Engineer: The target is the bacterial ribonuclease VapC: MILDTSALIAILKGEPDAKRFTDAIEAASIRRLSAATYLEVAIVADRNGNPLIALRLDEMLREAAVTIEPVTPEQARIARQAYRDFGKGSGHPARLNFGDCFGYALARATGEPLLFKGDDFSHTDLTPAISGSGRGSGEP

The starting nanobody is: QLQLVESGGGLVQAGGSLRLSCTASGSTGDMGWFRQGPGKEREFVAYISSSGGSTYYADSVKGRFTISRDNAKNTLYLQMNSLKSEDTAVYYCAALKNSQLMKFVWGKGTRVTVSS

Predicted starting complex, target first:
Amino acid sequence: MILDTSALIAILKGEPDAKRFTDAIEAASIRRLSAATYLEVAIVADRNGNPLIALRLDEMLREAAVTIEPVTPEQARIARQAYRDFGKGSGHPARLNFGDCFGYALARATGEPLLFKGDDFSHTDLTPAISGSGRGSGEP
Amino acid sequence: QLQLVESGGGLVQAGGSLRLSCTASGSTGDMGWFRQGPGKEREFVAYISSSGGSTYYADSVKGRFTISRDNAKNTLYLQMNSLKSEDTAVYYCAALKNSQLMKFVWGKGTRVTVSS
């Protein structure tokens, strides 16, 4: 399972859907985070102005045994193609930003599902780590 | 619902010491101390992880203040030594309710006045 910035920020800030993401992380057999995604999350956490949130980030990653993965040249090439196909200004409804491309690239390189909040990645070819279609069908 | 109650505030002369306590109504995650001085914004003082294994201090208090916790009593402590007039503030206990919810809960505060 690959963790996106959007899911980690929802957890750190205690957003209403944080439990869905923590439950998914706990249920996974393996949890991976791109080193670029870690930096993005850390910048957001550090700029929050609440030091408990910033310090909590590293403790959460340790407790969940999250592996921080290096960004490789292969991943950079995958991320470049992802931005062309799904990026902001491509005309594609995914509208991925710069940071999104690293989570995308790690998920493609590993073949693992991506844990994310919102709809941007749902318009890509990635497998979601949590099902959106079951909820969207209206069946409980 | 998690509740935090601070105690141990009061009037103390500069160079003196105080120990603040914060009792939680149930188990907590990470905890910290914050303070708000007259006419200032609330500022971070100290942090302690849920296990007590990791601590962090604001530069203004490092070496003078010590944060600790007793999880059996659901109690957080702040030992304040070598107090200065700039330490005069209302001190607030803060906790993460638990790591699953990441909810941040505040106490009502306890006043510390440092006279010169």

How does it sit on the target?

Analyst: It has no reliably predicted placement. Every structure and binding effect here, however plausible, is computed rather than measured. Numbering runs sequentially along each chain, without an antibody scheme.

Engineer: I'm tempted to drop Q100D from the panel. Would I miss a better binder?

Analyst: Yes, it's predicted to bind better and becomes the running best. The binder now settles with D100 just grazing target L12 and K13. Attraction between the acid and the lysine may help.

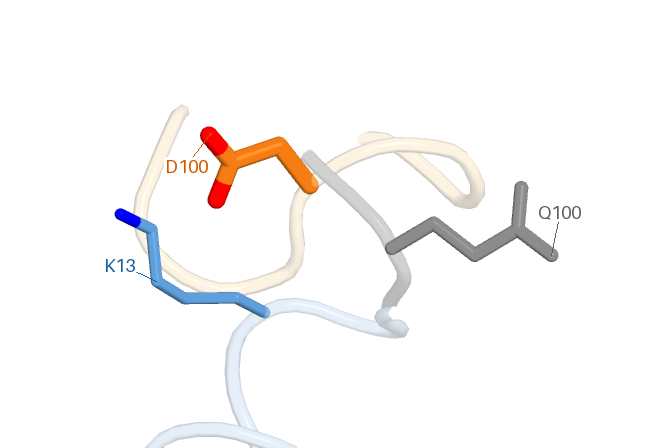
Binder swap Q100D, with the old side chain in gray overlaid on the new pose, the new one in orange and target K13 in blue. Only one of the repeated predictions is pictured each time, with dashes for its possible hydrogen bonds; the text goes by what most predictions agree on, which may be fewer bonds.

Engineer: Is binding preserved, improved or reduced following Y47Q?

Analyst: Greatly reduced, in the prediction. Binder Y47 rests against target L52 and L55, on a helix. With glutamine no dependable pose emerges, suggesting those leucines need the ring's broad surface.

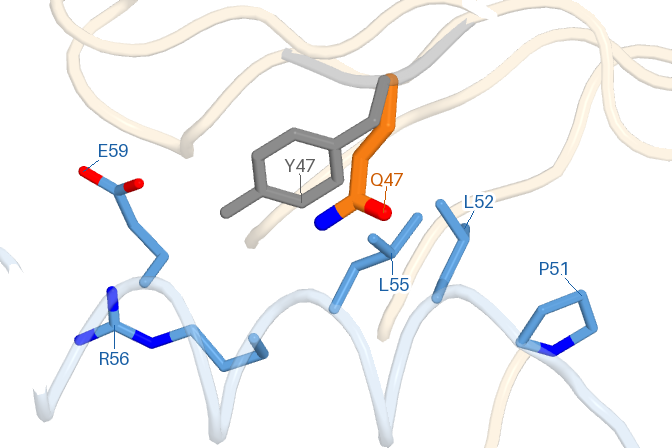
Y47Q laid onto the earlier pose, with target P51, L52, L55, R56 and E59.

Engineer: True or false: with Y47K, the binder no longer binds as well as the running best.

Analyst: True, predicted binding falls sharply. Lysine puts a flexible, charged chain where the ring meets the target's leucines, and the placement becomes uncertain.

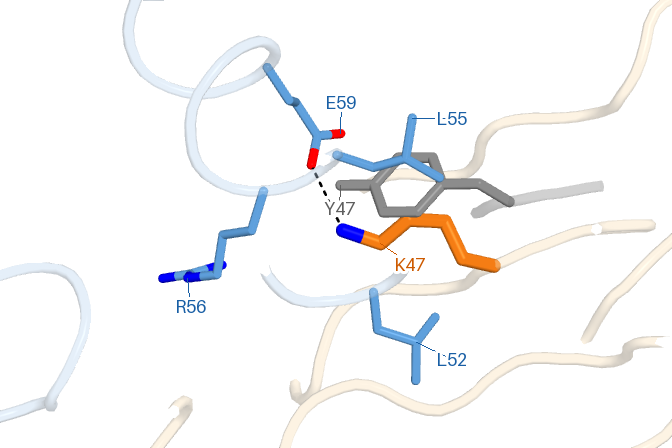
Y47K with target L52, L55, R56 and E59.

Engineer: Would dropping S54K plus L101N mean missing a better binder?

Analyst: No, modelled binding is far weaker, with no clear pose. In the running best, binder S54 hydrogen-bonds to target E59, while binder L101 lies against target L12 and shares a backbone hydrogen bond with it. Either swap could be responsible.

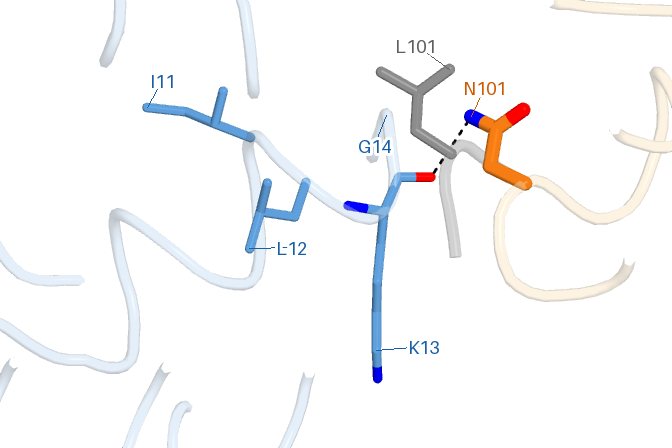
L101N with target I11, L12, K13 and G14.

Engineer: Does D100L preserve, improve or reduce binding?

Analyst: It reduces predicted binding severely and leaves the pose unresolved. The aspartate only brushes target L12 and K13, so its charge or its effect on the loop may matter more than its packing.

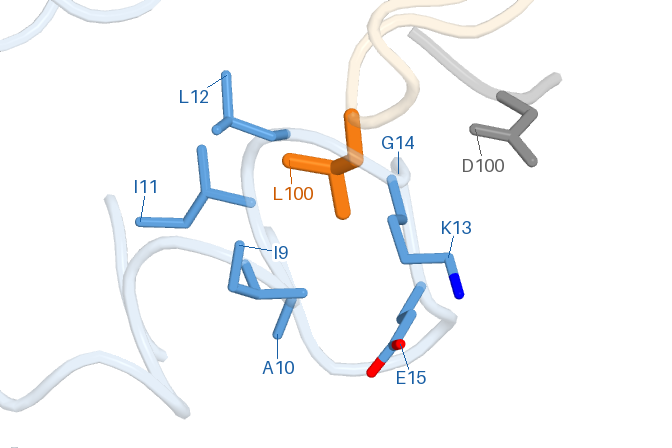
D100L laid onto the earlier pose, with target residues I9 through E15.

Engineer: True or false: L96D with D100E falls short of the running best.

Analyst: True, by a wide computed margin, and without a trustworthy pose. Binder L96 nestles against target L52 and I53, where burying an acid should be costly. Glutamate also lengthens the side chain near target K13, so I can't separate the effects.

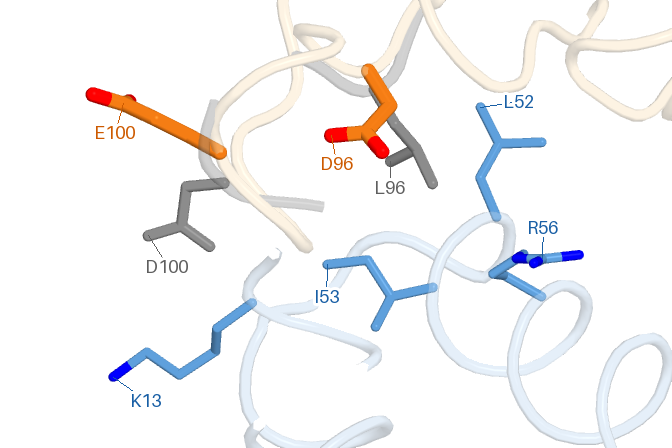
L96D and D100E laid onto the earlier pose, with target K13, L52, I53 and R56.

Engineer: I'm inclined to skip Y47L. Would I lose an improvement?

Analyst: No, expected binding drops steeply and the placement is unreliable. Leucine is hydrophobic, so greasiness alone seems insufficient against target L52 and L55. Tyrosine's shape or hydroxyl probably matters.

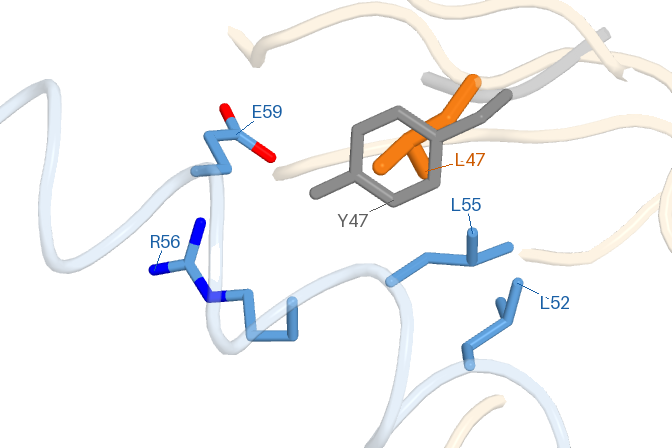
Y47L with target L52, L55, R56 and E59.

Engineer: Is binding preserved, improved or reduced after L101D?

Analyst: Heavily reduced, as modelled, with no settled pose. Aspartate could in principle keep the backbone bond to target L12, but it is probably a poor partner for that nonpolar side chain.

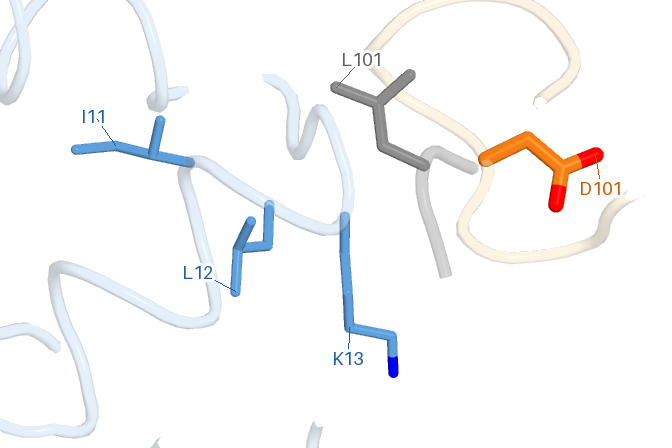
L101D laid onto the earlier pose, with target I11, L12 and K13.

Engineer: True or false: F104V binds less well than the running best.

Analyst: False, it's predicted to bind far better, and joins Q100D in the running best. Phenylalanine contacts target N50, whereas valine meets both N50 and I53. Binder F44 also gains packing with target P51, though binder S54 loses its packing with target E59. The smaller side chain may let the surfaces fit more closely.

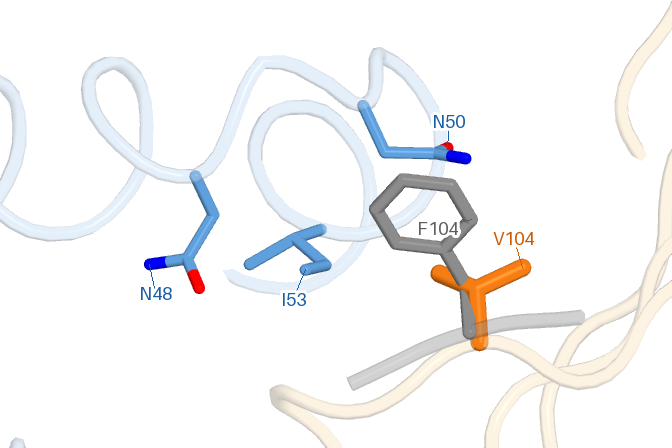
F104V with target N48, N50 and I53.

Engineer: Would leaving out the reversal, D100Q, cost me a better binder?

Analyst: No, predicted binding declines. Binder D100 now leans on target K13, while glutamine finds no lasting contact. That fits a useful charge attraction.

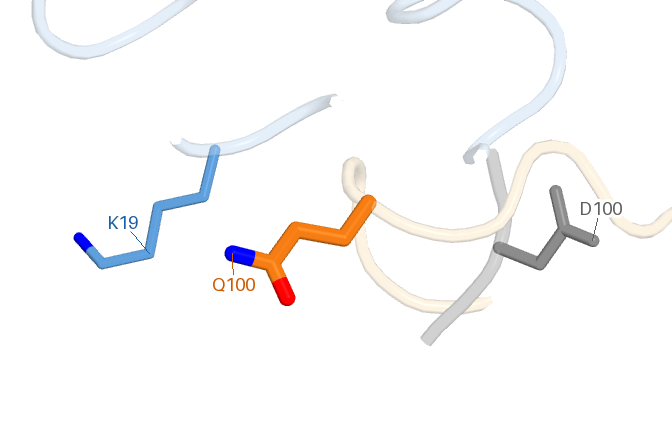
D100Q with target K19, the old binder laid onto the new pose.

Engineer: Do D30S and L101I together preserve, improve or reduce binding?

Analyst: They reduce it greatly in the prediction, leaving the pose in doubt. Serine cannot keep binder D30's salt bridge to target R56, and isoleucine changes the shape presented to target L12. This pair alone can't apportion the loss.

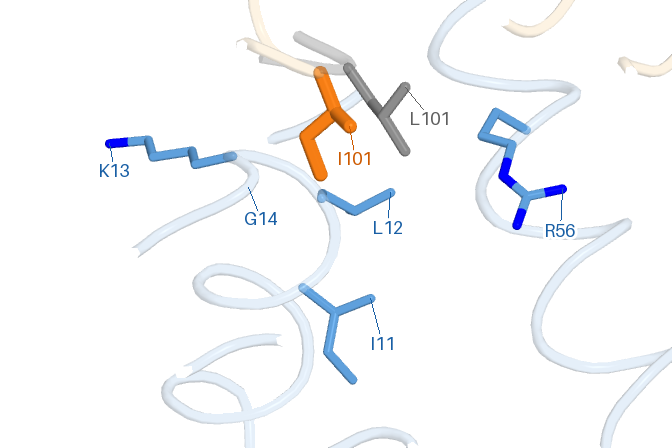
L101I laid onto the earlier pose, with target I11, L12, K13, G14 and R56.

Engineer: True or false: D30S alone weakens binding against the running best.

Analyst: True, computed binding is far weaker. The salt bridge gives way to glancing contact with target L52 and R56. Binder Y47 and S54 gain hydrogen bonds to target E59 and E63 respectively, but binder D100 leaves target K13, and binder L101 loses its backbone bond. Since this swap suffices for a large loss, L101I's own effect remains unknown.

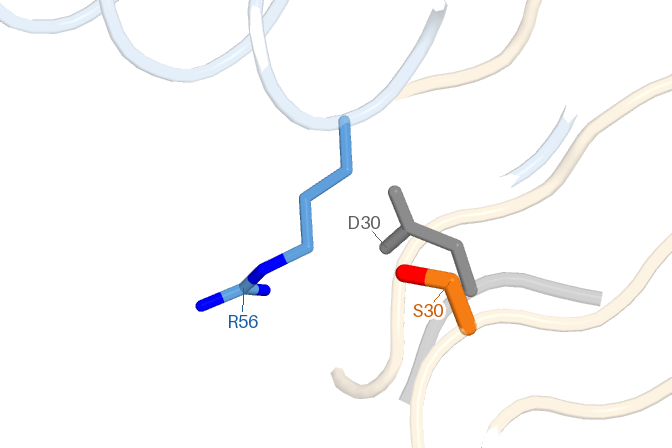
D30S with target R56.

Engineer: I'm tempted to drop G29D with D30S. Would I miss anything better?

Analyst: Yes, predicted binding improves, and both swaps enter the running best. Binder G29 has no stable contact, but D29 lies against target R56 and takes over the salt bridge, while binder S30 skims target R56 and E59. Binder Y47 gains a hydrogen bond to target E59, and binder S54 loses those to target E59 and R62. Comparison with D30S alone credits the rescue to G29D.

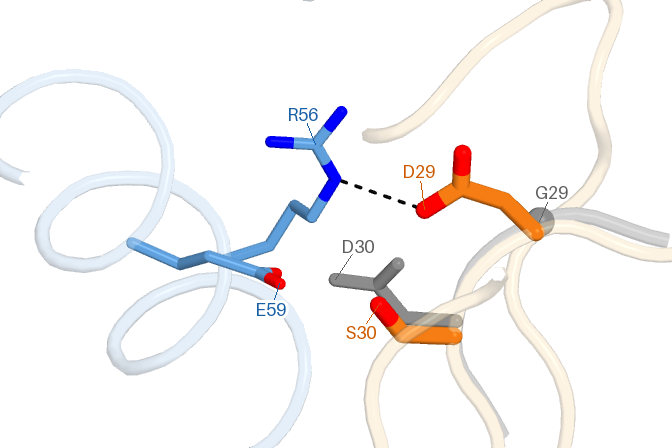
G29D and D30S with target R56 and E59.

Engineer: Is binding preserved, improved or reduced with D100P?

Analyst: Much reduced, as modelled. Proline meets target A18 and K19 instead of K13. Binder L101's backbone bond moves from target L12 to G14, and binder D29 and L96 lose some packing. Proline's constrained backbone may reposition the loop.

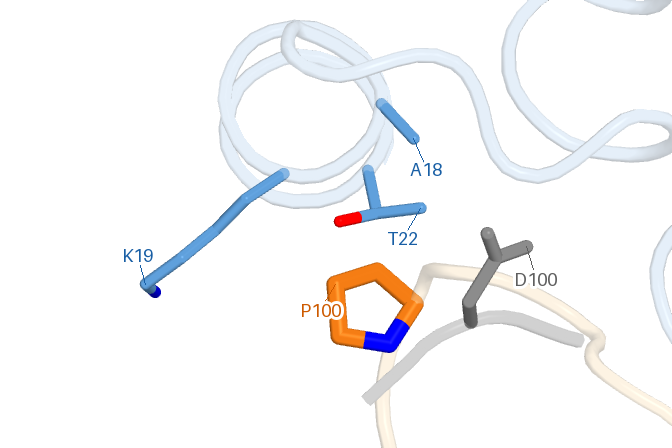
D100P with target A18, K19 and T22, the old binder laid onto the new pose.

Engineer: True or false: D100G no longer matches the running best.

Analyst: True, it's expected to bind less well. Glycine only skirts target L12, K13 and G14. Binder M102 gains a backbone hydrogen bond to target L12, apparently too little to replace aspartate against the lysine.

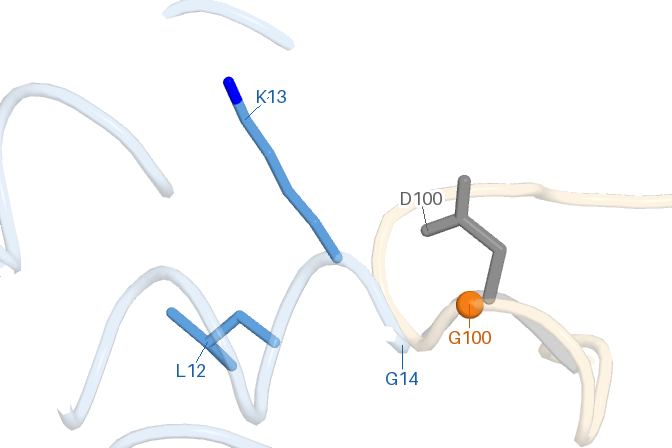
D100G with target L12, K13 and G14.

Engineer: If I discard L101Y, am I missing a better binder?

Analyst: No, predicted binding is far worse. Like leucine, tyrosine touches target L12 and R56 and keeps the backbone bond, so the contacts don't explain the loss.

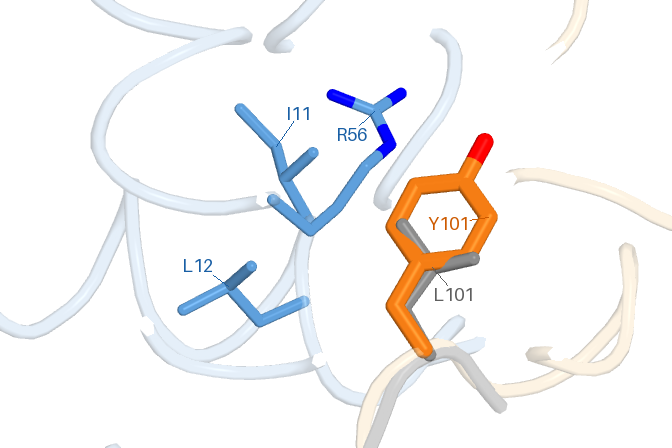
L101Y with target I11, L12 and R56.

Engineer: Does D29Y leave binding preserved, improved or reduced?

Analyst: Sharply reduced, by prediction. Tyrosine still touches target R56 but cannot form a salt bridge. Despite some new contacts elsewhere, binder L96 loses target I53, binder D100 loses target K13, and binder L101's backbone bond goes. The resemblance to D30S alone suggests that the bridge helps hold the wider interface in place.

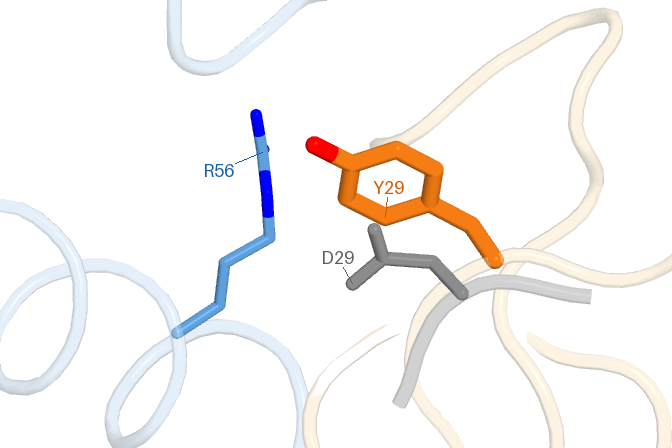
D29Y with target R56.

Engineer: True or false: G32S binds less well than the running best.

Analyst: True, modelled binding declines. Serine makes fuller contact with target L52 than glycine does, but binder F34 loses that leucine and binder F44 loses target P51. Even a small side chain may hold the helix away.

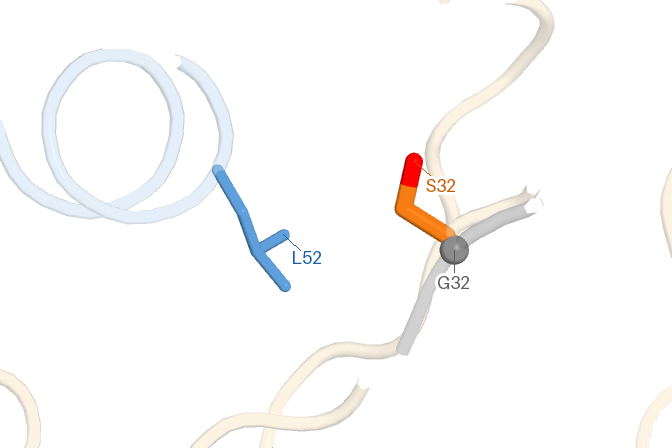
G32S with target L52.

Engineer: Which design comes out best overall?

Analyst: The one carrying G29D, D30S, Q100D and F104V. It has a confidently modelled interface and is predicted to bind far better than the start. Its sequence is: QLQLVESGGGLVQAGGSLRLSCTASGSTDSMGWFRQGPGKEREFVAYISSSGGSTYYADSVKGRFTISRDNAKNTLYLQMNSLKSEDTAVYYCAALKNSDLMKVVWGKGTRVTVSS

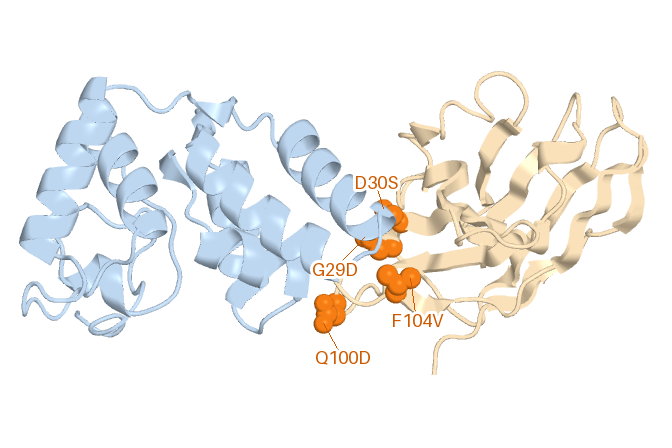
The whole final complex, with the target in pale blue, the binder in pale orange and side chains that differ from the start as orange spheres.

Engineer: So what does this target want from a binder?

Analyst: The predictions favor hydrophobic cover for target P51, L52, I53 and L55, supplied by binder F34, F44, Y47, Y56, L96 and V104. On the binder, they prefer tyrosine at 47, which also hydrogen-bonds to target E59, compact valine at 104 and glycine at 32.

They also favor aspartates facing two positive charges: binder D29 bridging to target R56, and binder D100 beside target K13. Next to that, binder L101 and M102 cover target L12, with L101 adding a backbone hydrogen bond.

They disfavor leaving target R56 without an acidic partner. On the binder, they argue against glutamine, lysine or leucine at 47, aspartate or tyrosine at 101, and uncharged replacements at 100, especially leucine and proline.